Student: The target is a hemerythrin family protein from a Magnetococcales bacterium.

Target sequence: MRLDPAAQSARLVWDKDLFIGIQMVDQDHQQIVVLINQVLDAMETGRTSEKFLSSLLDELIQFAKEHFRREEDLMDQYGYPELQSHREVHRFLENKIMNHKKAFLAGEAELGIAADLMKDWIVLHIQGVDRKYSRFLQARGVA

Starting minibinder: SKEREKIKRQIRKVKKDVKYYEKKIRDFERNNGDKDGEMYLFLKLVLRHARRYLARLKIKLAQ

This is the structural model for those sequences.
């Protein structure tokens, strides 16, 4: 999965190099990519109600929170040394997205900011961070 | 206009975010924090995102 800086509205394209090798986590990442793209698609059509956009963002936020808990539980189960740092980033991202949604509903912000942040974050998450813990788990027999 | 004033408010808010994250990163670096660690990489990402968004808002205001 690669982001093209010149195409800021570009959709995330799932490809083979984005699998980290932990089935549950790979499935969650694929779903997050689908949800991010759905928000981006709805924003581009221009025919989408604020209510529908809000519901799509809610679905993305809720699924991301559930994913974070599943990741954290897995890291905790196997004693991943950087679990606390990972949790801190998850909580920071959750808070930032939730606050942005509040601003959007109050007419103080554009919805696209949250989607763009999630888009940039998921790439960093998969390519840099999740692969480190994936190697740790795979060495311990997790697939 | 109301739209133009809304964009100006967004710019001011995002500028504060940029300054906040710049400070967080300087503090992290000053305290010899792990530059390969997840938090440092995340702060850099959020700062980059905020800077790109600020640039887009400025272009939108100029139109």

All structures and binding effects here are computed, not measured.

What happens with binder Gln10 to Glu in helix 1 and Leu41 to Ile in helix 2?

Tutor: The modelled interface deteriorates. Position 10 only grazes target Glu108 either way, but Ile41 loses leucine's packing on target Leu124. The binder shifts, and its Val46 leaves target Lys96. The starting design remains the current lead.

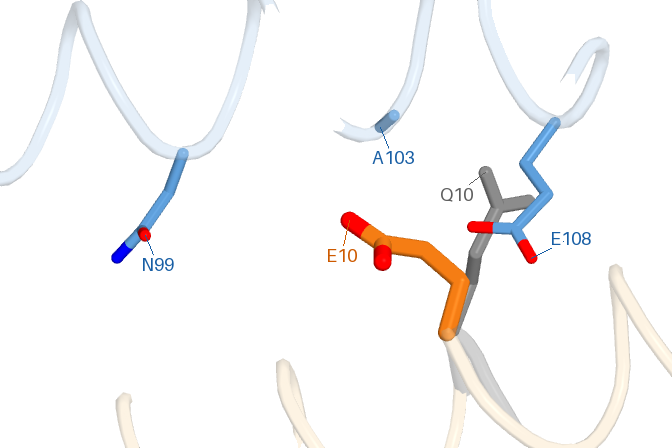
Gln10 to Glu near target Asn99, Ala103 and Glu108, with the old binder overlaid on the new pose, old side chain gray, new orange and target residues blue. Here and below, any dashes link polar atoms that lie close in one sampled model; the discussion ignores those that don't recur across predictions.

Student: What about Phe42 to Leu with Leu45 to Tyr, in helix 2?

Tutor: This mutant is predicted to bind more weakly, though no reliable pose emerges to show why. The original pair covers a largely hydrophobic target patch that includes Val89, Phe92, Trp121 and Leu124.

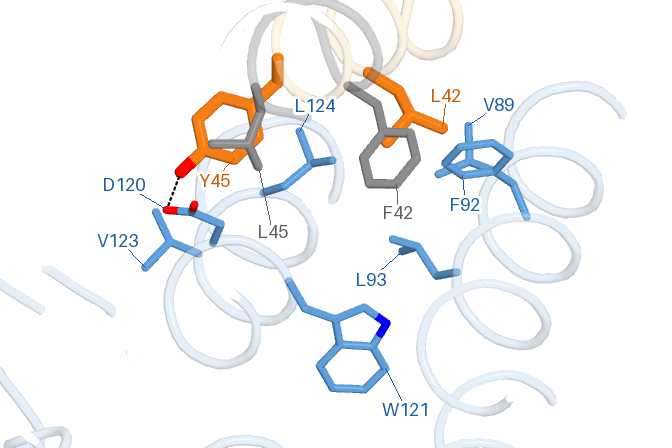
Phe42 to Leu and Leu45 to Tyr, with target Phe92, Trp121 and Leu124.

Student: And Arg52 to His with Arg56 to Lys, further along that helix?

Tutor: Predicted binding is essentially unchanged. The arginines' salt bridges to target Asp120 and Asp116, respectively, both vanish, so they seem dispensable here. The current lead stays.

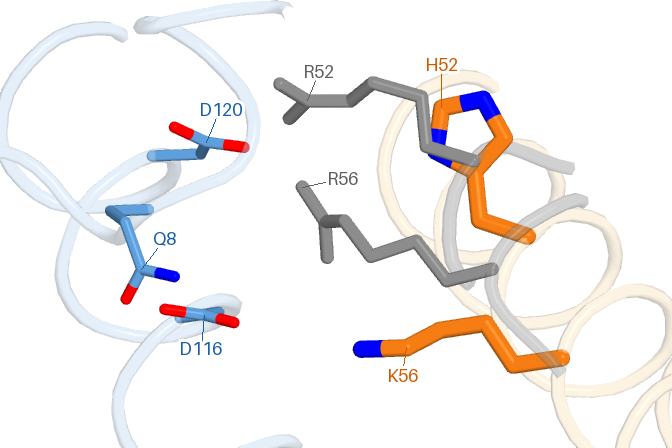
Arg52 to His and Arg56 to Lys, with target Gln8, Asp116 and Asp120.

Student: Glu38 to Phe and Phe42 to Ile, both in helix 2?

Tutor: The modelled interface deteriorates. Phenylalanine cannot reproduce Glu38's hydrogen bond to target His86, and isoleucine removes the ring lying against target Phe92 and Trp121. The pose is too uncertain to blame either.

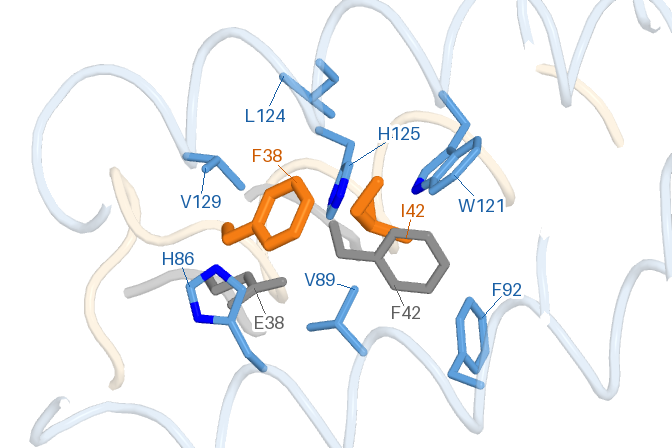
Glu38 to Phe and Phe42 to Ile, with target His86, Val89 and Trp121.

Student: How about Lys13 to Tyr in helix 1 and His49 to Asn in helix 2?

Tutor: The modelled interface improves, making this the current lead. Lys13 had no lasting contact, whereas tyrosine hydrogen-bonds to target His100 and rests against Ala103, Ala109 and Ile113. Asn49 trades histidine's hydrogen bonds to the target backbone at Ile113 and Leu117 for one to Asp120. Tyrosine's new foothold is a plausible cause, but both changes arrive together and the pose moves.

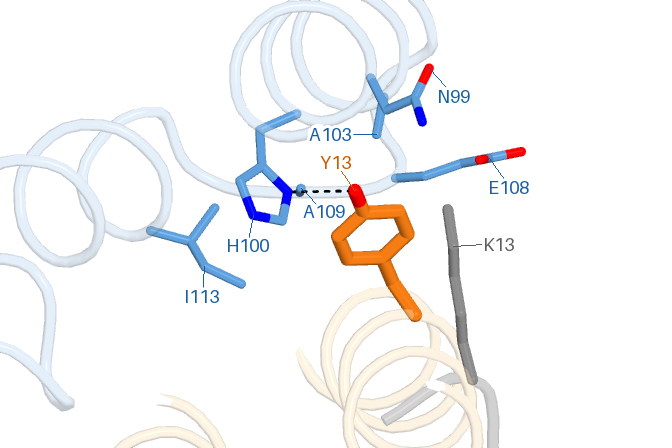
Lys13 to Tyr, with target His100, Ala103, Ala109 and Ile113.

Student: Asp17 to Glu in helix 1, with Phe42 to Thr?

Tutor: The mutant is predicted to bind more tightly, and both changes carry forward. Position 17 keeps its salt bridge to target Lys96. Thr42 covers less than phenylalanine did, just target Val89 and Phe92, but binder Leu45 now reaches target Trp121, and binder Val46 reaches target Phe92. A smaller side chain may let its neighbors settle closer, although the longer Glu17 could also contribute.

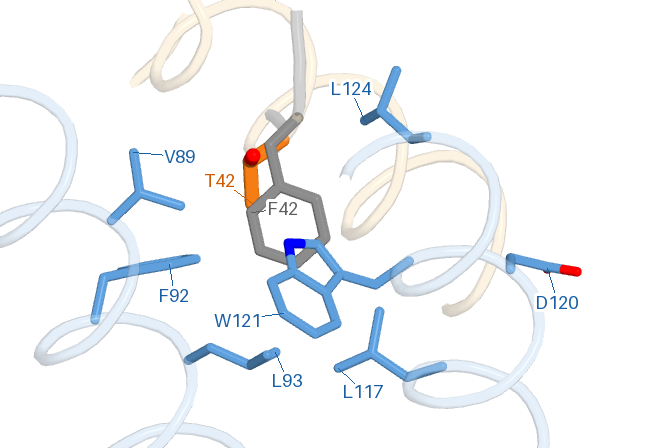
Phe42 to Thr, with target Val89, Phe92 and Trp121.

Student: What do Gln10 to Asn and, in helix 2, Met39 to Phe do?

Tutor: Weaker binding is predicted. Asn10 adds target Ile113 to its Glu110 contact. Phe39 keeps methionine's target partners, Glu88, Val89 and Phe92, and adds a backbone hydrogen bond to Ser85. Yet the binder shifts, separating its Glu38 from target Val89 and its Leu45 from target Asp120. Perhaps the rigid ring fits less comfortably than flexible methionine.

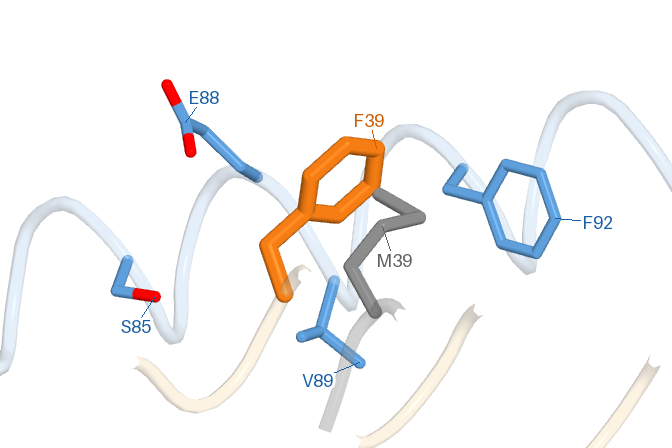
Met39 to Phe, with target Ser85, Glu88, Val89 and Phe92.

Student: Tyr21 to Trp in helix 1, together with Arg52 to Ile?

Tutor: The modelled interface deteriorates sharply. Trp21 keeps target Phe92 and Lys96 and reaches Trp121, while Ile52 gives up the salt bridge to target Asp120. The pose shifts, and binder Thr42 loses target Phe92. Since an earlier mutant tolerated losing that bridge, the bulkier ring is a reasonable suspect.

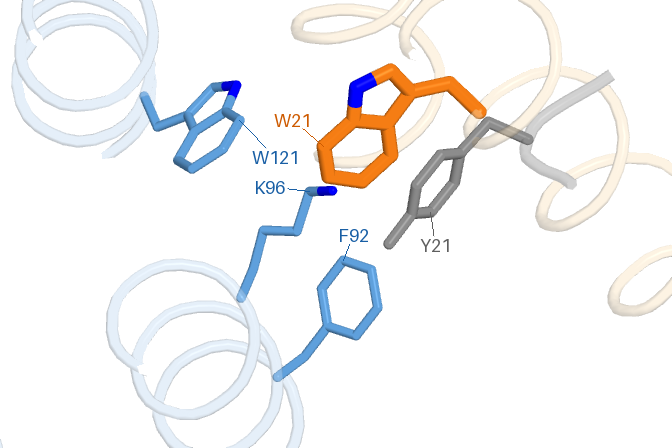
Tyr21 to Trp, with target Phe92, Lys96 and Trp121.

Student: Tyr13 to Val and Glu17 to Asp?

Tutor: Binding is predicted to be much weaker. Asp17 still pairs with target Lys96, but Val13 loses tyrosine's hydrogen bond to target His100 and its packing on Ala103, Glu108 and Ala109. Valine is probably too short to reach them.

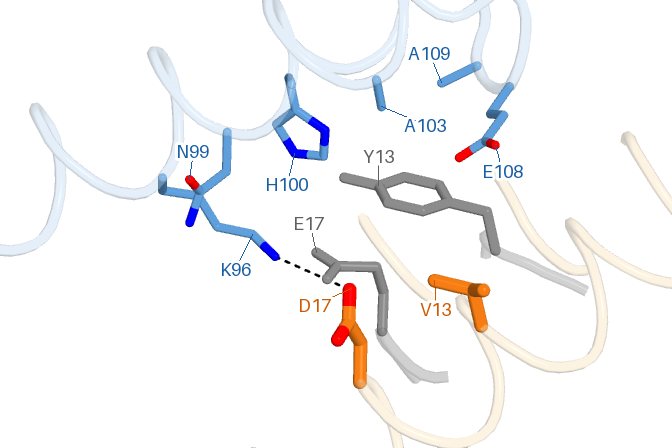
Tyr13 to Val and Glu17 to Asp, with target Lys96, His100 and Ala103.

Student: What about Leu41 to Thr with Asn49 to Arg?

Tutor: The modelled interface deteriorates. Thr41 lets go of target Leu124. Asn49 sits against target Leu117 in the current lead, whereas arginine reaches Leu124 and forms a salt bridge with Asp120. The binder moves and its Leu45 loses target Asp120, so the new charge pair may come at the expense of fit.

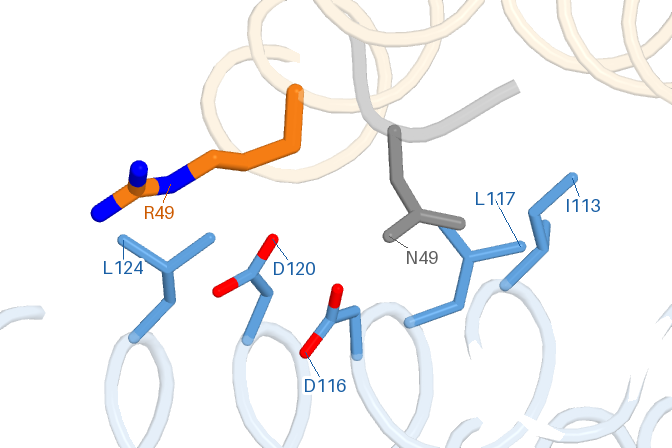
Asn49 to Arg, with target Leu117, Asp120 and Leu124.

Student: Glu17 to Asn and Leu41 to Arg?

Tutor: The modelled interface holds about level, and the current lead stays. Asn17 drops the salt bridge to target Lys96, and Arg41 only brushes target Leu124 and Val129. Neither original contact looks essential.

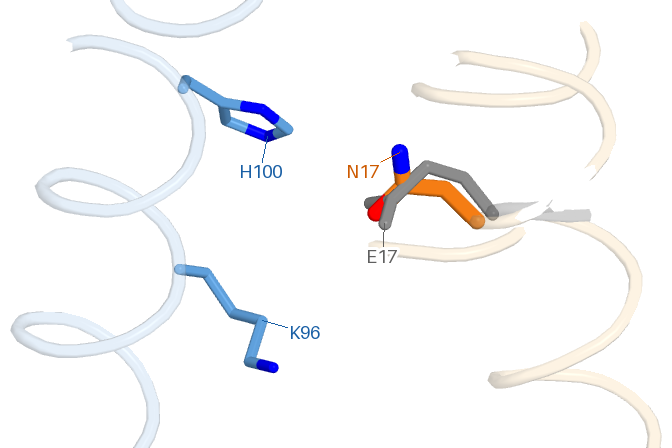
Glu17 to Asn, with target Lys96 and His100.

Student: Tyr21 to Phe with Thr42 to Asn?

Tutor: This one is predicted to bind more weakly. Phe21 keeps target Phe92 and Lys96 and adds Trp121, while Asn42 still meets target Val89 and Phe92. However, the pose shifts and binder Leu45 loses target Asp120 and Trp121. The more polar asparagine may suit this hydrophobic patch less well than threonine.

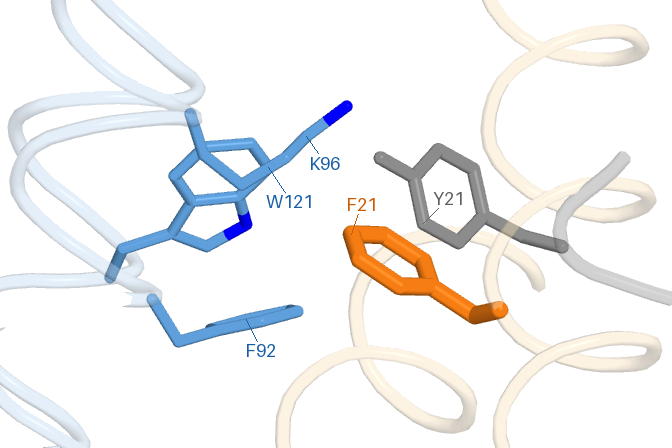
Tyr21 to Phe, with target Phe92, Lys96 and Trp121.

Student: Tyr13 to Lys and Lys19 to Glu, both in helix 1?

Tutor: The modelled interface deteriorates. Position 19 has no stable target contact either way. Lys13 gains a salt bridge to target Glu108 but abandons His100, Ala103 and Ala109. As with valine, losing the tyrosine is the likely cost.

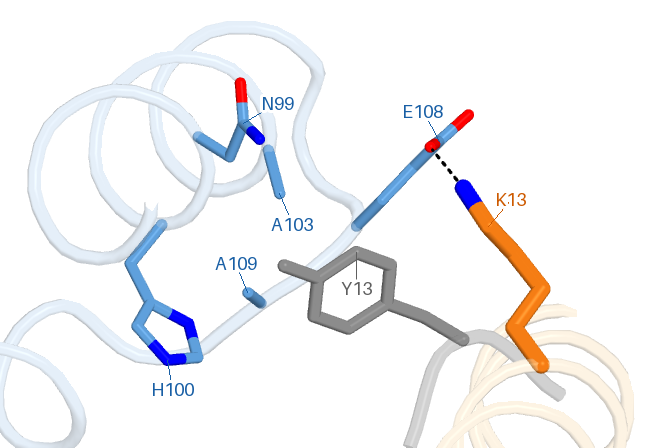
Tyr13 to Lys, with target His100, Ala103 and Glu108.

Student: Glu38 to Arg with Asn49 to Asp?

Tutor: Far weaker binding is predicted. Arg38 forms a salt bridge with target Glu82, but loses the His86 hydrogen bond and Val89 packing and approaches the positive Lys132. Asp49 leaves target Leu117 and sits by the negative Asp120. Like-charge repulsion at either site could contribute.

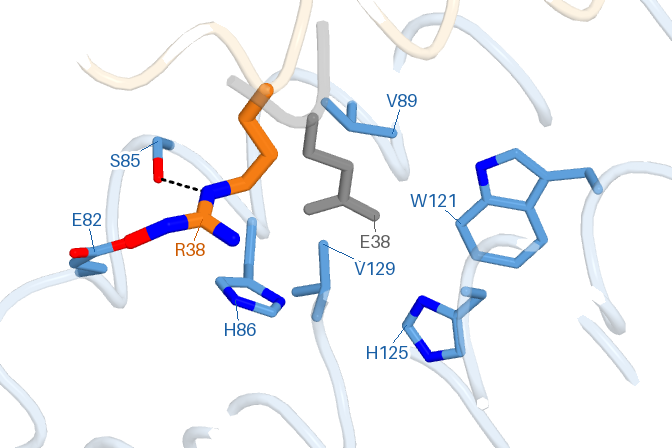
Glu38 to Arg, with target Glu82, His86 and Val89.

Student: And Glu38 to Asp with Leu45 to Phe?

Tutor: The modelled interface deteriorates markedly. Asp38 hydrogen-bonds to target Tyr80 and His86 and pairs with Lys132, but leaves Val89 and nears the like-charged Glu82. Phe45 keeps target Leu124 but exchanges Leu117, Asp120 and Trp121 for Gly128 and Val129 as the binder shifts. The ring may not fit where leucine did.

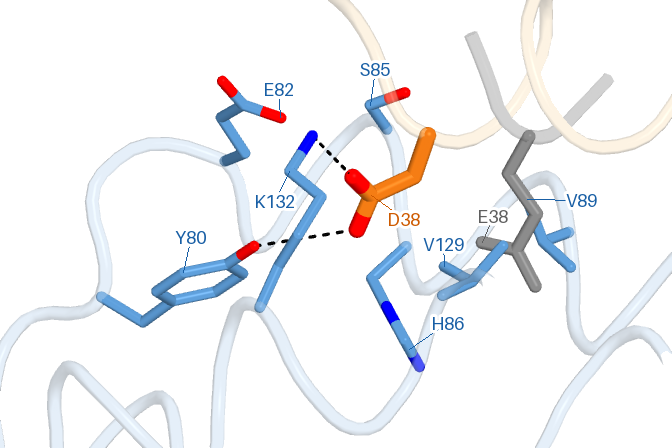
Glu38 to Asp, with target Tyr80, Glu82, His86 and Lys132.

Student: Asn49 to Leu and Arg52 to Val?

Tutor: The mutant is predicted to bind more weakly. Leu49 lies against target Asp120 instead of Leu117, Val52 loses the Asp120 salt bridge, and binder Val46 also leaves target Leu117. Putting a nonpolar group beside that acid while removing its partner may be costly.

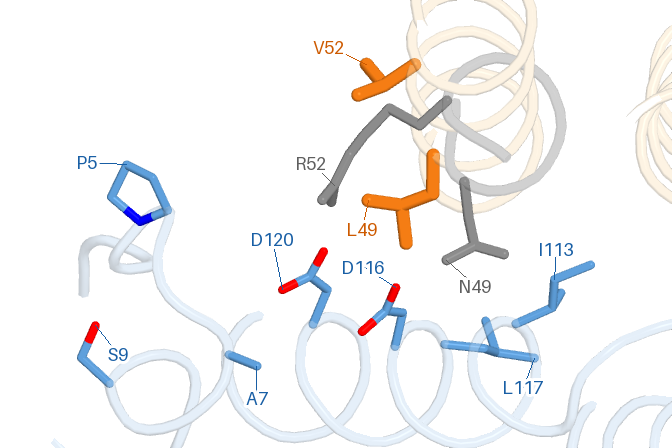
Asn49 to Leu and Arg52 to Val, with target Leu117 and Asp120.

Student: Lys2 to Ala, at the start of helix 1, with Glu38 to Leu?

Tutor: The modelled interface improves, and this becomes the current lead. Position 2 has no persistent target contact before or after, which points to Leu38 without isolating it. Leucine gives up the hydrogen bond to target His86 and packs against that ring and Val89. An uncharged side chain of moderate size may suit a hydrophobic spot with both charges nearby.

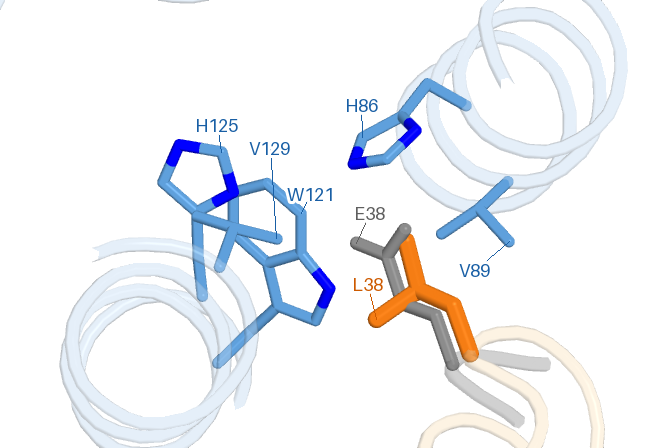
Glu38 to Leu, with target His86 and Val89.

Student: Tyr21 to Phe with Leu57 to Gln, late in helix 2?

Tutor: Predicted binding hardly moves, so neither is kept. Phe21 loses tyrosine's hydrogen bond to target Lys96 but still packs on it and Phe92, while Gln57 retains only a slight touch on target Glu110. The ring at 21 seems to matter more than its hydroxyl, which casts suspicion on Asn42 in the earlier pairing.

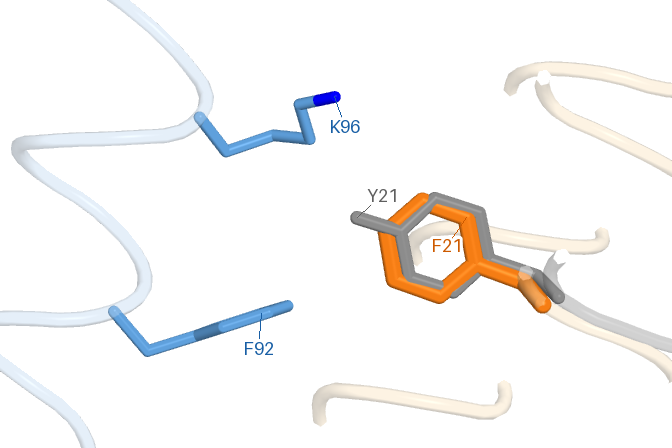
Tyr21 to Phe, with target Phe92 and Lys96.

Student: Gln10 to Asn with Lys60 to Arg, near the end of helix 2?

Tutor: The modelled interface is about the same, and the current lead stays. Asn10 keeps target Ala109 but loses Glu108, and Arg60 preserves the salt bridge to target Glu110. Tolerance of Asn10 here suggests that Phe39 was the problem in their earlier pairing.

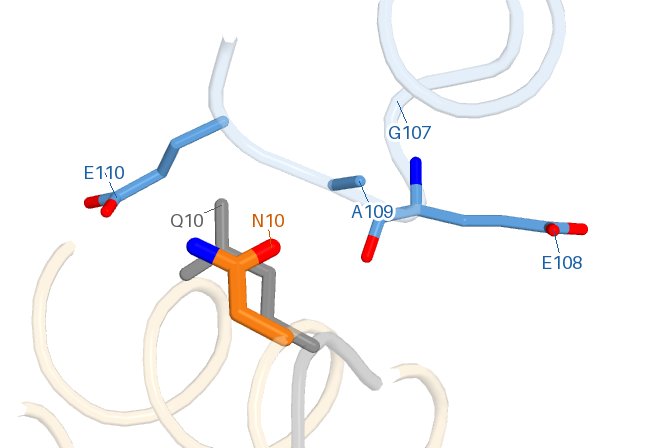
Gln10 to Asn, with target Glu108, Ala109 and Glu110.

Student: Which design is best overall?

Tutor: The one carrying Lys2 to Ala, Lys13 to Tyr, Asp17 to Glu, Glu38 to Leu, Phe42 to Thr and His49 to Asn. It is predicted to bind far more tightly than the start, with a confidently modelled interface.

Final sequence: SAEREKIKRQIRYVKKEVKYYEKKIRDFERNNGDKDGLMYLTLKLVLRNARRYLARLKIKLAQ

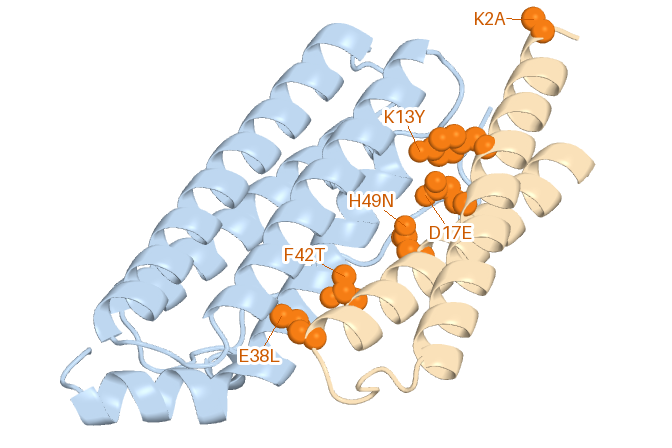
The whole final complex, with the target pale blue, the binder pale orange and the changed side chains as orange spheres.

Student: So what does this target want from a binder?

Tutor: Allowing for the changes coming in pairs, the predictions favor a helix 1 with tyrosine at 13, reaching target His100, Ala103 and Ala109, and tyrosine or phenylalanine at 21, against target Phe92 and Lys96.

Along helix 2, they favor moderately sized side chains over the target's hydrophobic patch: Leu38 on target His86 and Val89, Met39 and Thr42 on target Val89 and Phe92, and Leu45 on target Trp121 and Leu124. Position 49 does best with a small, neutral asparagine by target Leu117.

Salt bridges from binder positions 17, 52 and 56 look less decisive, and 60 accepts lysine or arginine beside target Glu110. The predictions discourage replacing Tyr13, tryptophan at 21, aromatic rings at 39 or 45, asparagine at 42, charge at 38 or 49, and paired nonpolar residues at 49 and 52 beside target Asp120.